# Reading mutations in a minibinder against a Shewanella periplasmic protein

The target is a periplasmic protein from Shewanella, possibly a single domain of it. The binder has 65 residues. All structures and effects described here are computed predictions, untested by experiment.

Target sequence: MIKKHILLALIVAYSSQSYATIINAETFKNLDYKSAVTTAHTLYKNNEGIMIKVLPDRIVATFSDGNSSSVAIPKDQFFLSIAPYINSSHPCTNHVLTGCTGEIINQTMKVVMIDTDTGETLIDKKMTTQRDGFIDFWVPKDKNLAFNIYYEAKDGSKRVAREVLSTFNNDRTCITTMKLIES

Starting binder: DEEKRDRLESLYDMLQYMLQQYANGDAPQMFSSSDDDDDDDDAGYAAFFRVFFRVLQKFMEVLAQ

This is the structural model for those sequences.
Amino acid sequence: MIKKHILLALIVAYSSQSYATIINAETFKNLDYKSAVTTAHTLYKNNEGIMIKVLPDRIVATFSDGNSSSVAIPKDQFFLSIAPYINSSHPCTNHVLTGCTGEIINQTMKVVMIDTDTGETLIDKKMTTQRDGFIDFWVPKDKNLAFNIYYEAKDGSKRVAREVLSTFNNDRTCITTMKLIES
Amino acid sequence: DEEKRDRLESLYDMLQYMLQQYANGDAPQMFSSSDDDDDDDDAGYAAFFRVFFRVLQKFMEVLAQ
Repeated sequence: MIKKHILLALIVAYSSQSYATIINAETFKNLDYKSAVTTAHTLYKNNEGIMIKVLPDRIVATFSDGNSSSVAIPKDQFFLSIAPYINSSHPCTNHVLTGCTGEIINQTMKVVMIDTDTGETLIDKKMTTQRDGFIDFWVPKDKNLAFNIYYEAKDGSKRVAREVLSTFNNDRTCITTMKLIES
Repeated sequence: DEEKRDRLESLYDMLQYMLQQYANGDAPQMFSSSDDDDDDDDAGYAAFFRVFFRVLQKFMEVLAQ
């Protein structure tokens, strides 16, 4: 009877250790670029001084001990994170996945994205703002992309935000300029 | 000493980012998982400054090496 309880406790302890993932400079640099983003989202408001910043060409993690590492983004892709707003926003250029916040949390919006060179619609679907108030996009590099974001606010008003966003080497990965204006 | 310079730059960049969040009024939510902002702003600021001064202390440590 006592041996049975010890065996059960060992199985539980072993299983708990198997699910733990340590995030440090060594483990972060081994993630693929999409996994780096999803890992960073788990650290939003759940870390002790980890900054995960998205640049046009890479994702950089900085730790409170001063160590850092990065994961490259494929040369044909660009990360955009957009926080549509009604009342207020804060300026940002390089998106910090672990700290940037937007006004409108967990709300569904219709997103239409058009390649301005070809006229092709690349996105036409409903997407939901995350708990950080952003919607994330993996889009083609070196493009001018017309974004139209449609939102029905809780007061019943229908709103749209429109902006042409560019995805070149010096462009923003964090977009807080898209104001939802009553249409 | 490239490694020392890189560590100082990383710590400085983190301190700058945290100060930007403070200036934006976002500091109390930065390290707090609570959605009830009305009752815990003091706790959120305490957590923010605990991390901020830990990072600052590390910066000063590396600088003195």

The binder's first helix lies across target strands containing Met51, Lys53 and Thr62. Its third helix meets the target's Glu48, Ser64 and Asp65, while its second helix and a loop add peripheral contacts. Every mutation is in the binder, and each mutant is compared with the running best, initially the starting design.

## 1. Asp13Asn/Ser32Glu

Asp13 rests against the target's Met51 and forms a salt bridge with Lys53; loop residue Ser32 grazes Lys45. What do these two charge changes do?

Prediction: The effect is strongly negative, and no reliable binding arrangement emerges. Neutral asparagine cannot form the salt bridge, a plausible cause, though Glu32 may contribute.

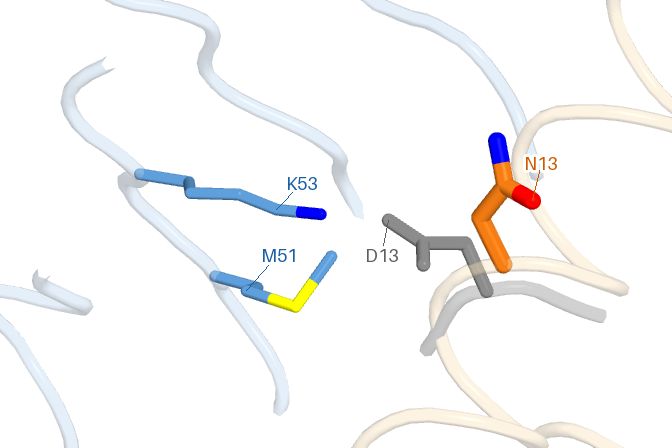
Asp13Asn near target Met51 and Lys53, with the old side chain gray, the new one orange and target residues blue. The close-ups each come from a single predicted structure, whose polar contacts are dashed; the text counts only contacts that most of the models share.

## 2. Arg7Gln/Ser10Pro

In helix 1, Arg7 hydrogen-bonds to the backbone of target Asp65, and Ser10 brushes Thr62, Gly66 and Ser68. How does this pair fare?

Prediction: It greatly diminishes binding, leaving the binder's placement uncertain. Proline may distort the helix, and glutamine may miss Asp65.

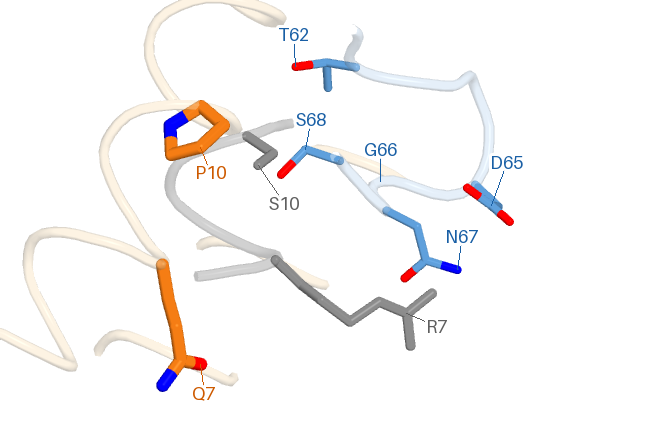
Ser10Pro and Arg7Gln beside target Thr62, Asp65, Gly66 and Ser68.

## 3. Tyr17Phe/Phe31Tyr

Tyr17 contacts the target's Met51, Val96 and Gly99 and hydrogen-bonds to the Cys100 backbone. Phe31 lies against Asn47 and Gly49. Does moving a hydroxyl between them matter?

Prediction: The swap is advantageous and becomes the running best. Phe17 packs against all four former partners, Tyr31 only skims target Asn46 and Asn47, and binder Met30 gains contacts. A nonpolar ring may suit the patch around Met51, but neither mutation is isolated.

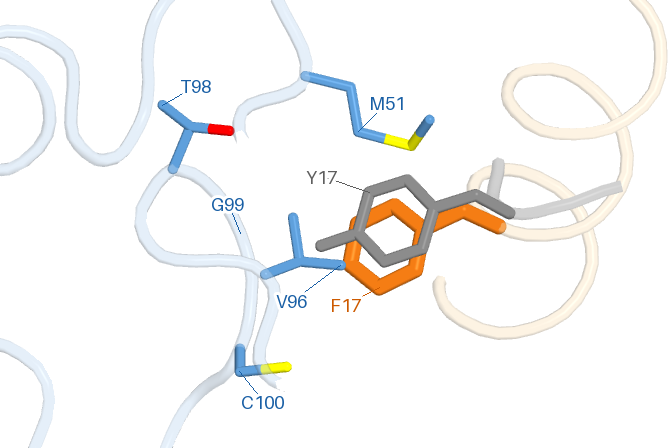
Tyr17Phe among target Met51, Val96, Gly99 and Cys100.

## 4. Gln21Leu/Val55Asn

Gln21, in helix 1, lightly touches target Gly99; Val55, in helix 3, sits against Ser64. What follows from reversing their polarities?

Prediction: The pair is very damaging, with no dependable model of the complex. Asparagine may disrupt packing around position 55, although Leu21 could also be responsible.

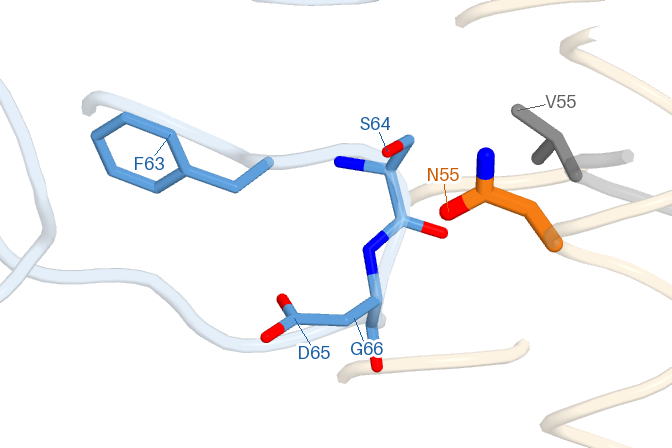
Val55Asn, overlaid on the earlier design's pose, near target Phe63, Ser64, Asp65 and Gly66.

## 5. Ser10Asn/Asp26Glu

In the running best, Ser10 hydrogen-bonds to target Ser68, and Asp26, in helix 2, to Thr101. What do longer side chains bring?

Prediction: They are harmless but offer no clear gain, so neither is kept. Both bonds persist. Asn10 also reaches target Thr62 and Gly66, and Glu26 reaches His90, showing that extra contacts need not improve a design.

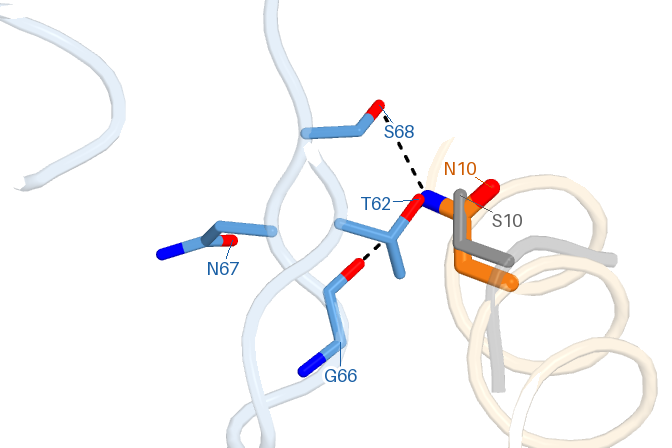
Ser10Asn beside target Thr62, Gly66 and Ser68.

## 6. Ser10Asn/Met14Tyr

Ser10 bonds to target Ser68, while Met14 covers Gly49, Met51, Thr62, Phe63 and Ser64. How do an amide and an aromatic ring perform here?

Prediction: Together they boost binding, giving a new running best. Tyr14 retains those partners and hydrogen-bonds to the Gly49 backbone; Asn10 bonds to target Lys53 and Ser68. The binder shifts, and its Asp6 and Asp26 form salt bridges with target Arg58 and Lys45, respectively. Since Asn10 brought no gain in mutant 5, tyrosine's combined packing and hydrogen bonding probably matter most, though the two may cooperate.

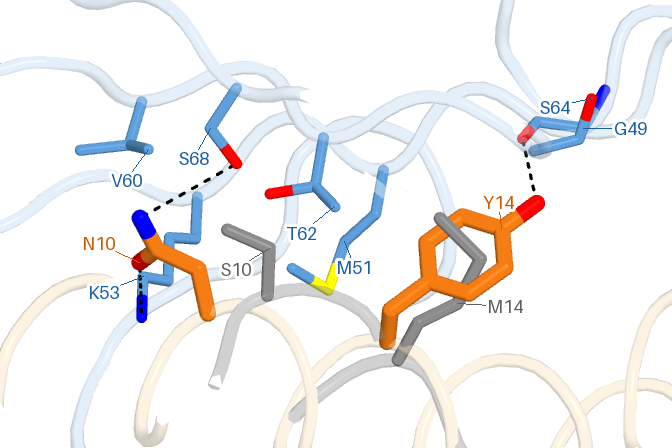
Met14Tyr and Ser10Asn against target Gly49, Met51, Lys53, Thr62, Ser64 and Ser68.

## 7. Asp6Glu/Leu8Ala

Asp6 pairs with target Arg58, and nearby Leu8 has no lasting target contact. What if one grows and the other shrinks?

Prediction: The changes are tolerated without benefit and are not adopted. Glu6 preserves the salt bridge and Ala8 stays clear of the target, which likely explains the similar result, although binder Asn10 loses its bond to Lys53.

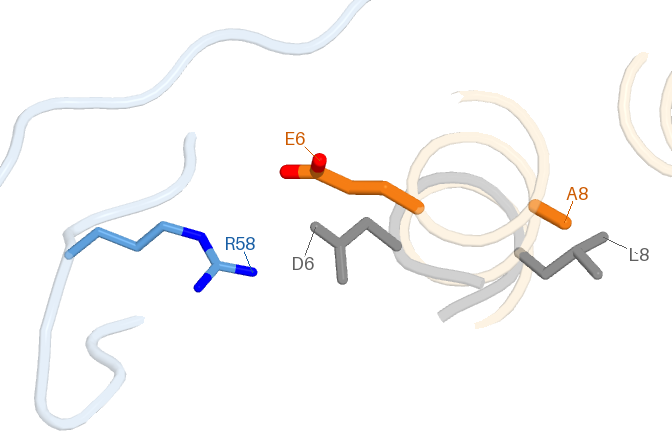
Asp6Glu and Leu8Ala, shown with target Arg58.

## 8. Phe17Met/Val55Ala

Phe17 now spans the target's Ile50, Met51, Val96, Thr98 and Gly99, while Val55 grazes Ser64 and Gly66. How do methionine and alanine compare?

Prediction: They are highly harmful. Met17 keeps only Met51, Ala55 loses touch with the target, and binder Arg54 loses its bond to the Ser64 backbone. Reduced packing at either position could be the cause.

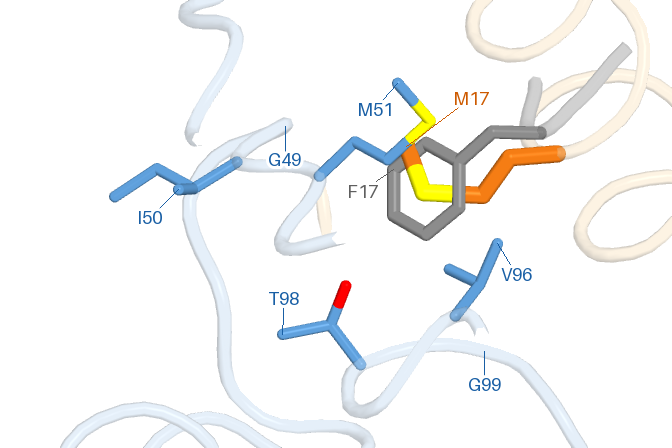
Phe17Met near target Ile50, Met51, Val96, Thr98 and Gly99.

## 9. Asp6Glu/Tyr14Glu

Asp6 pairs with target Arg58; Tyr14 bonds to Gly49 and covers the surface around Met51. What does glutamate do at both positions?

Prediction: Binding is sharply diminished, and no trustworthy pose is found. Glu6 was tolerated in mutant 7, which implicates Glu14: it probably puts a charge where a ring packed.

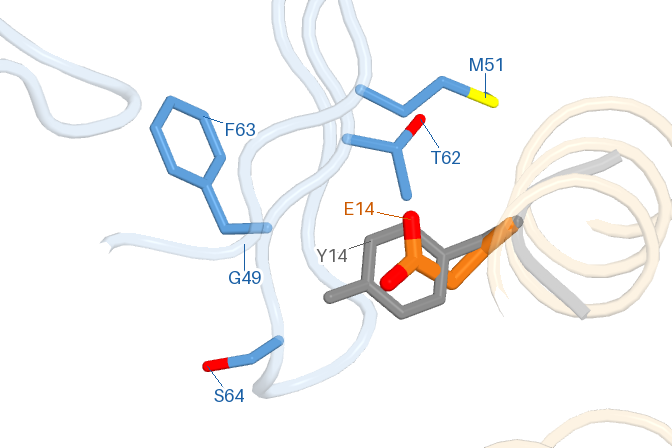
Tyr14Glu, overlaid on the earlier design's pose, near target Gly49, Met51, Thr62, Phe63 and Ser64.

## 10. Phe17Met/Val51Leu

Phe17 covers the target patch around Met51 and Val96, and the binder's Val51, in helix 3, contacts Ser64. What is the effect of these hydrophobic replacements?

Prediction: It is negative, though milder than in mutant 8. Met17 reaches only Met51 and Val96, and Leu51 just brushes Gly49 and Ser64. Both Met17 mutants lose coverage, suggesting that a flexible chain substitutes poorly for the broad ring.

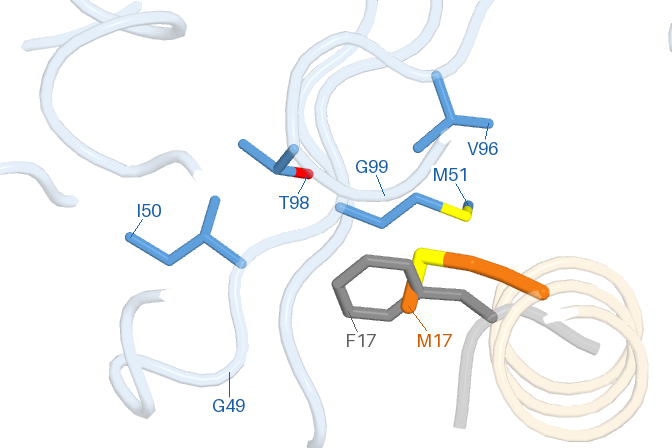
Phe17Met with target Ile50, Met51, Val96, Thr98 and Gly99.

## 11. Tyr14Leu/Tyr31Lys

Both tyrosines lie against target Gly49, and Tyr14 also bonds to its backbone and extends to Met51 and Thr62 through Ser64. What happens when both rings are replaced?

Prediction: The result is severely damaging. Leu14 retains only packing against Gly49, Lys31 makes no stable contact, and the binder shifts, losing its bridge to Arg58. Hydrophobicity alone seems insufficient at position 14, though Lys31 may share the blame.

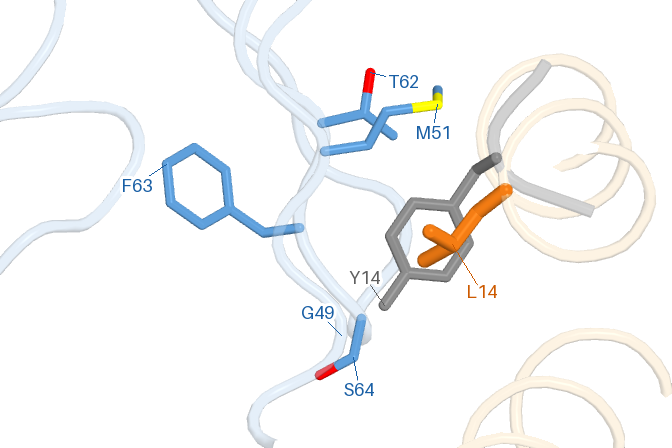
Tyr14Leu near target Gly49, Met51, Thr62, Phe63 and Ser64.

## 12. Tyr31Phe/Ser32Thr

In the loop, Tyr31 contacts target Gly49, while Ser32 has no consistent partner. What does removing a hydroxyl and adding a methyl group do?

Prediction: The pair is helpful and becomes the running best. Phe31, the original residue, contacts both Gly49 and Ser64, and binder Phe17 and Gln21 engage target Asn47. The nonpolar ring may settle better here, although Thr32, still away from the target, could influence the loop's shape.

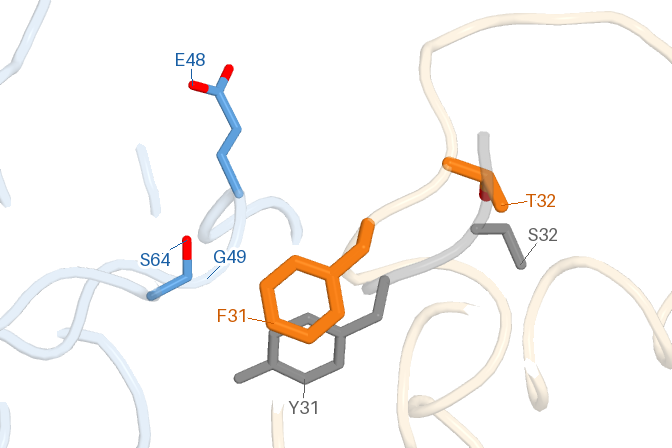
Tyr31Phe and Ser32Thr near target Glu48, Gly49 and Ser64.

## 13. Asp26Glu/Ser33Pro

Asp26 forms a salt bridge with target Lys45; loop residue Ser33 makes no regular contact. How do a longer acid and a proline fare?

Prediction: The effect is about neutral, and the running best stands. Glu26 keeps the bridge and Pro33 meets target Asn47, while binder Phe17 loses Thr98 and Gly99. Gains and losses may cancel.

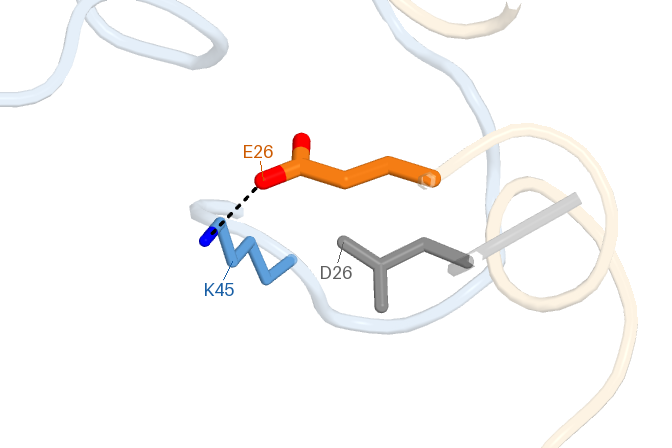
Asp26Glu beside target Lys45.

## 14. Asp6Glu/Asp26Glu

These aspartates pair with target Arg58 and Lys45, respectively. Does lengthening both matter?

Prediction: The change is tolerated, with no advantage, and is not kept. Glu26 holds its bridge, but Glu6 only grazes Arg58, suggesting that this salt bridge is not essential.

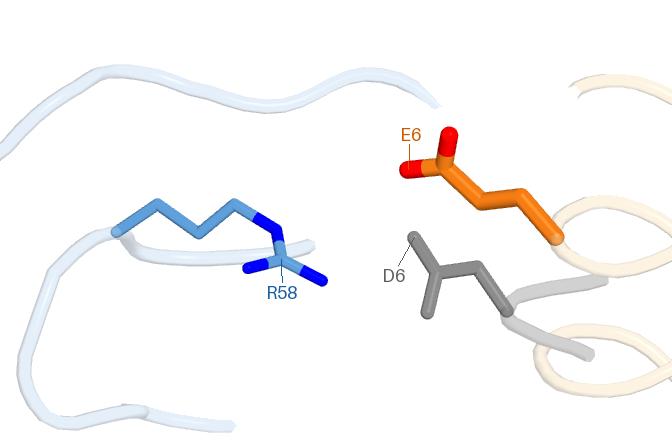
Asp6Glu beside target Arg58.

## 15. Arg54Tyr/Lys58Met

In helix 3, Arg54 hydrogen-bonds to the backbone of target Ser64. The binder's Lys58 bonds to Asn67 and the Asp65 backbone and rests on Gly66. What do uncharged replacements do?

Prediction: The effect is strongly negative, so the running best is unchanged. Tyr54 preserves the Ser64 bond, but Met58 keeps only the Gly66 contact, and helix 1 contacts rearrange. Losing lysine's hydrogen bonds, or positive charge near Asp65, may be responsible.

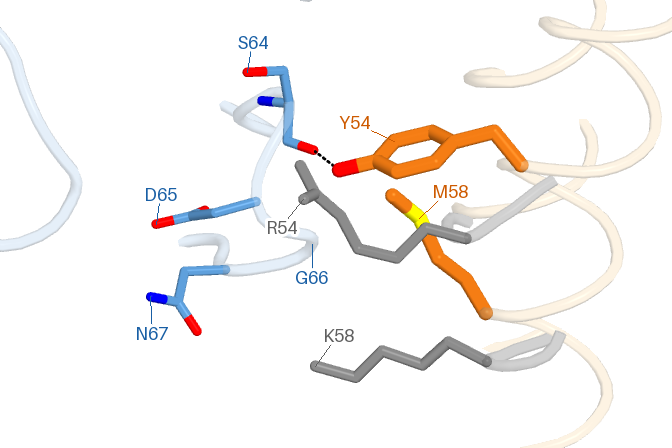
Lys58Met and Arg54Tyr beside target Ser64, Asp65, Gly66 and Asn67.

## What this target wants from a binder

Mutant 12 is the overall best, carrying Ser10Asn, Met14Tyr, Tyr17Phe and Ser32Thr. Its interface is confidently modelled, and it is predicted to bind far better than the starting design.

Final binder: DEEKRDRLENLYDYLQFMLQQYANGDAPQMFTSSDDDDDDDDAGYAAFFRVFFRVLQKFMEVLAQ

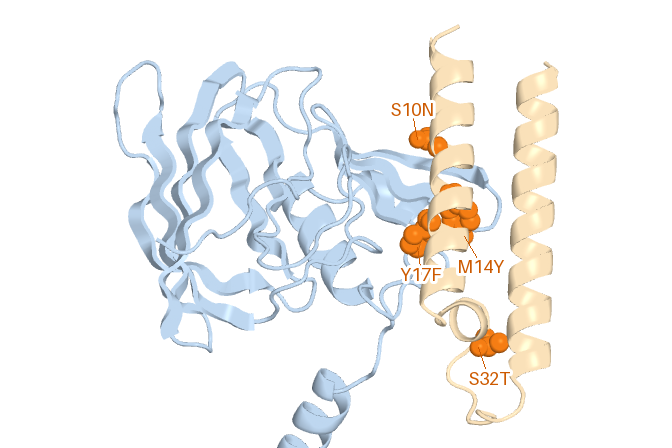
The final complex, with the target pale blue, the binder pale orange and side chains that differ from the start as orange spheres.

The predictions favor an aromatic core on the binder: Tyr14 bonding to target Gly49 while covering Met51 and Thr62 through Ser64, Phe17 spanning Met51 and Val96, and Phe31 against Gly49 and Ser64. Around it, they favor an acid at binder position 13 for target Lys53, a small polar residue at 10 for Ser68, and basic hydrogen-bond donors at 54 and 58 for the stretch from Ser64 to Asn67. Positions 6 and 26 accept either acid.

The predictions argue against replacing the central rings with charged or aliphatic side chains, putting proline in helix 1, neutralizing Asp13 or the Arg54/Lys58 pair, and exchanging Val55 for alanine or asparagine. Because every mutant changes two residues, these individual preferences remain inferences.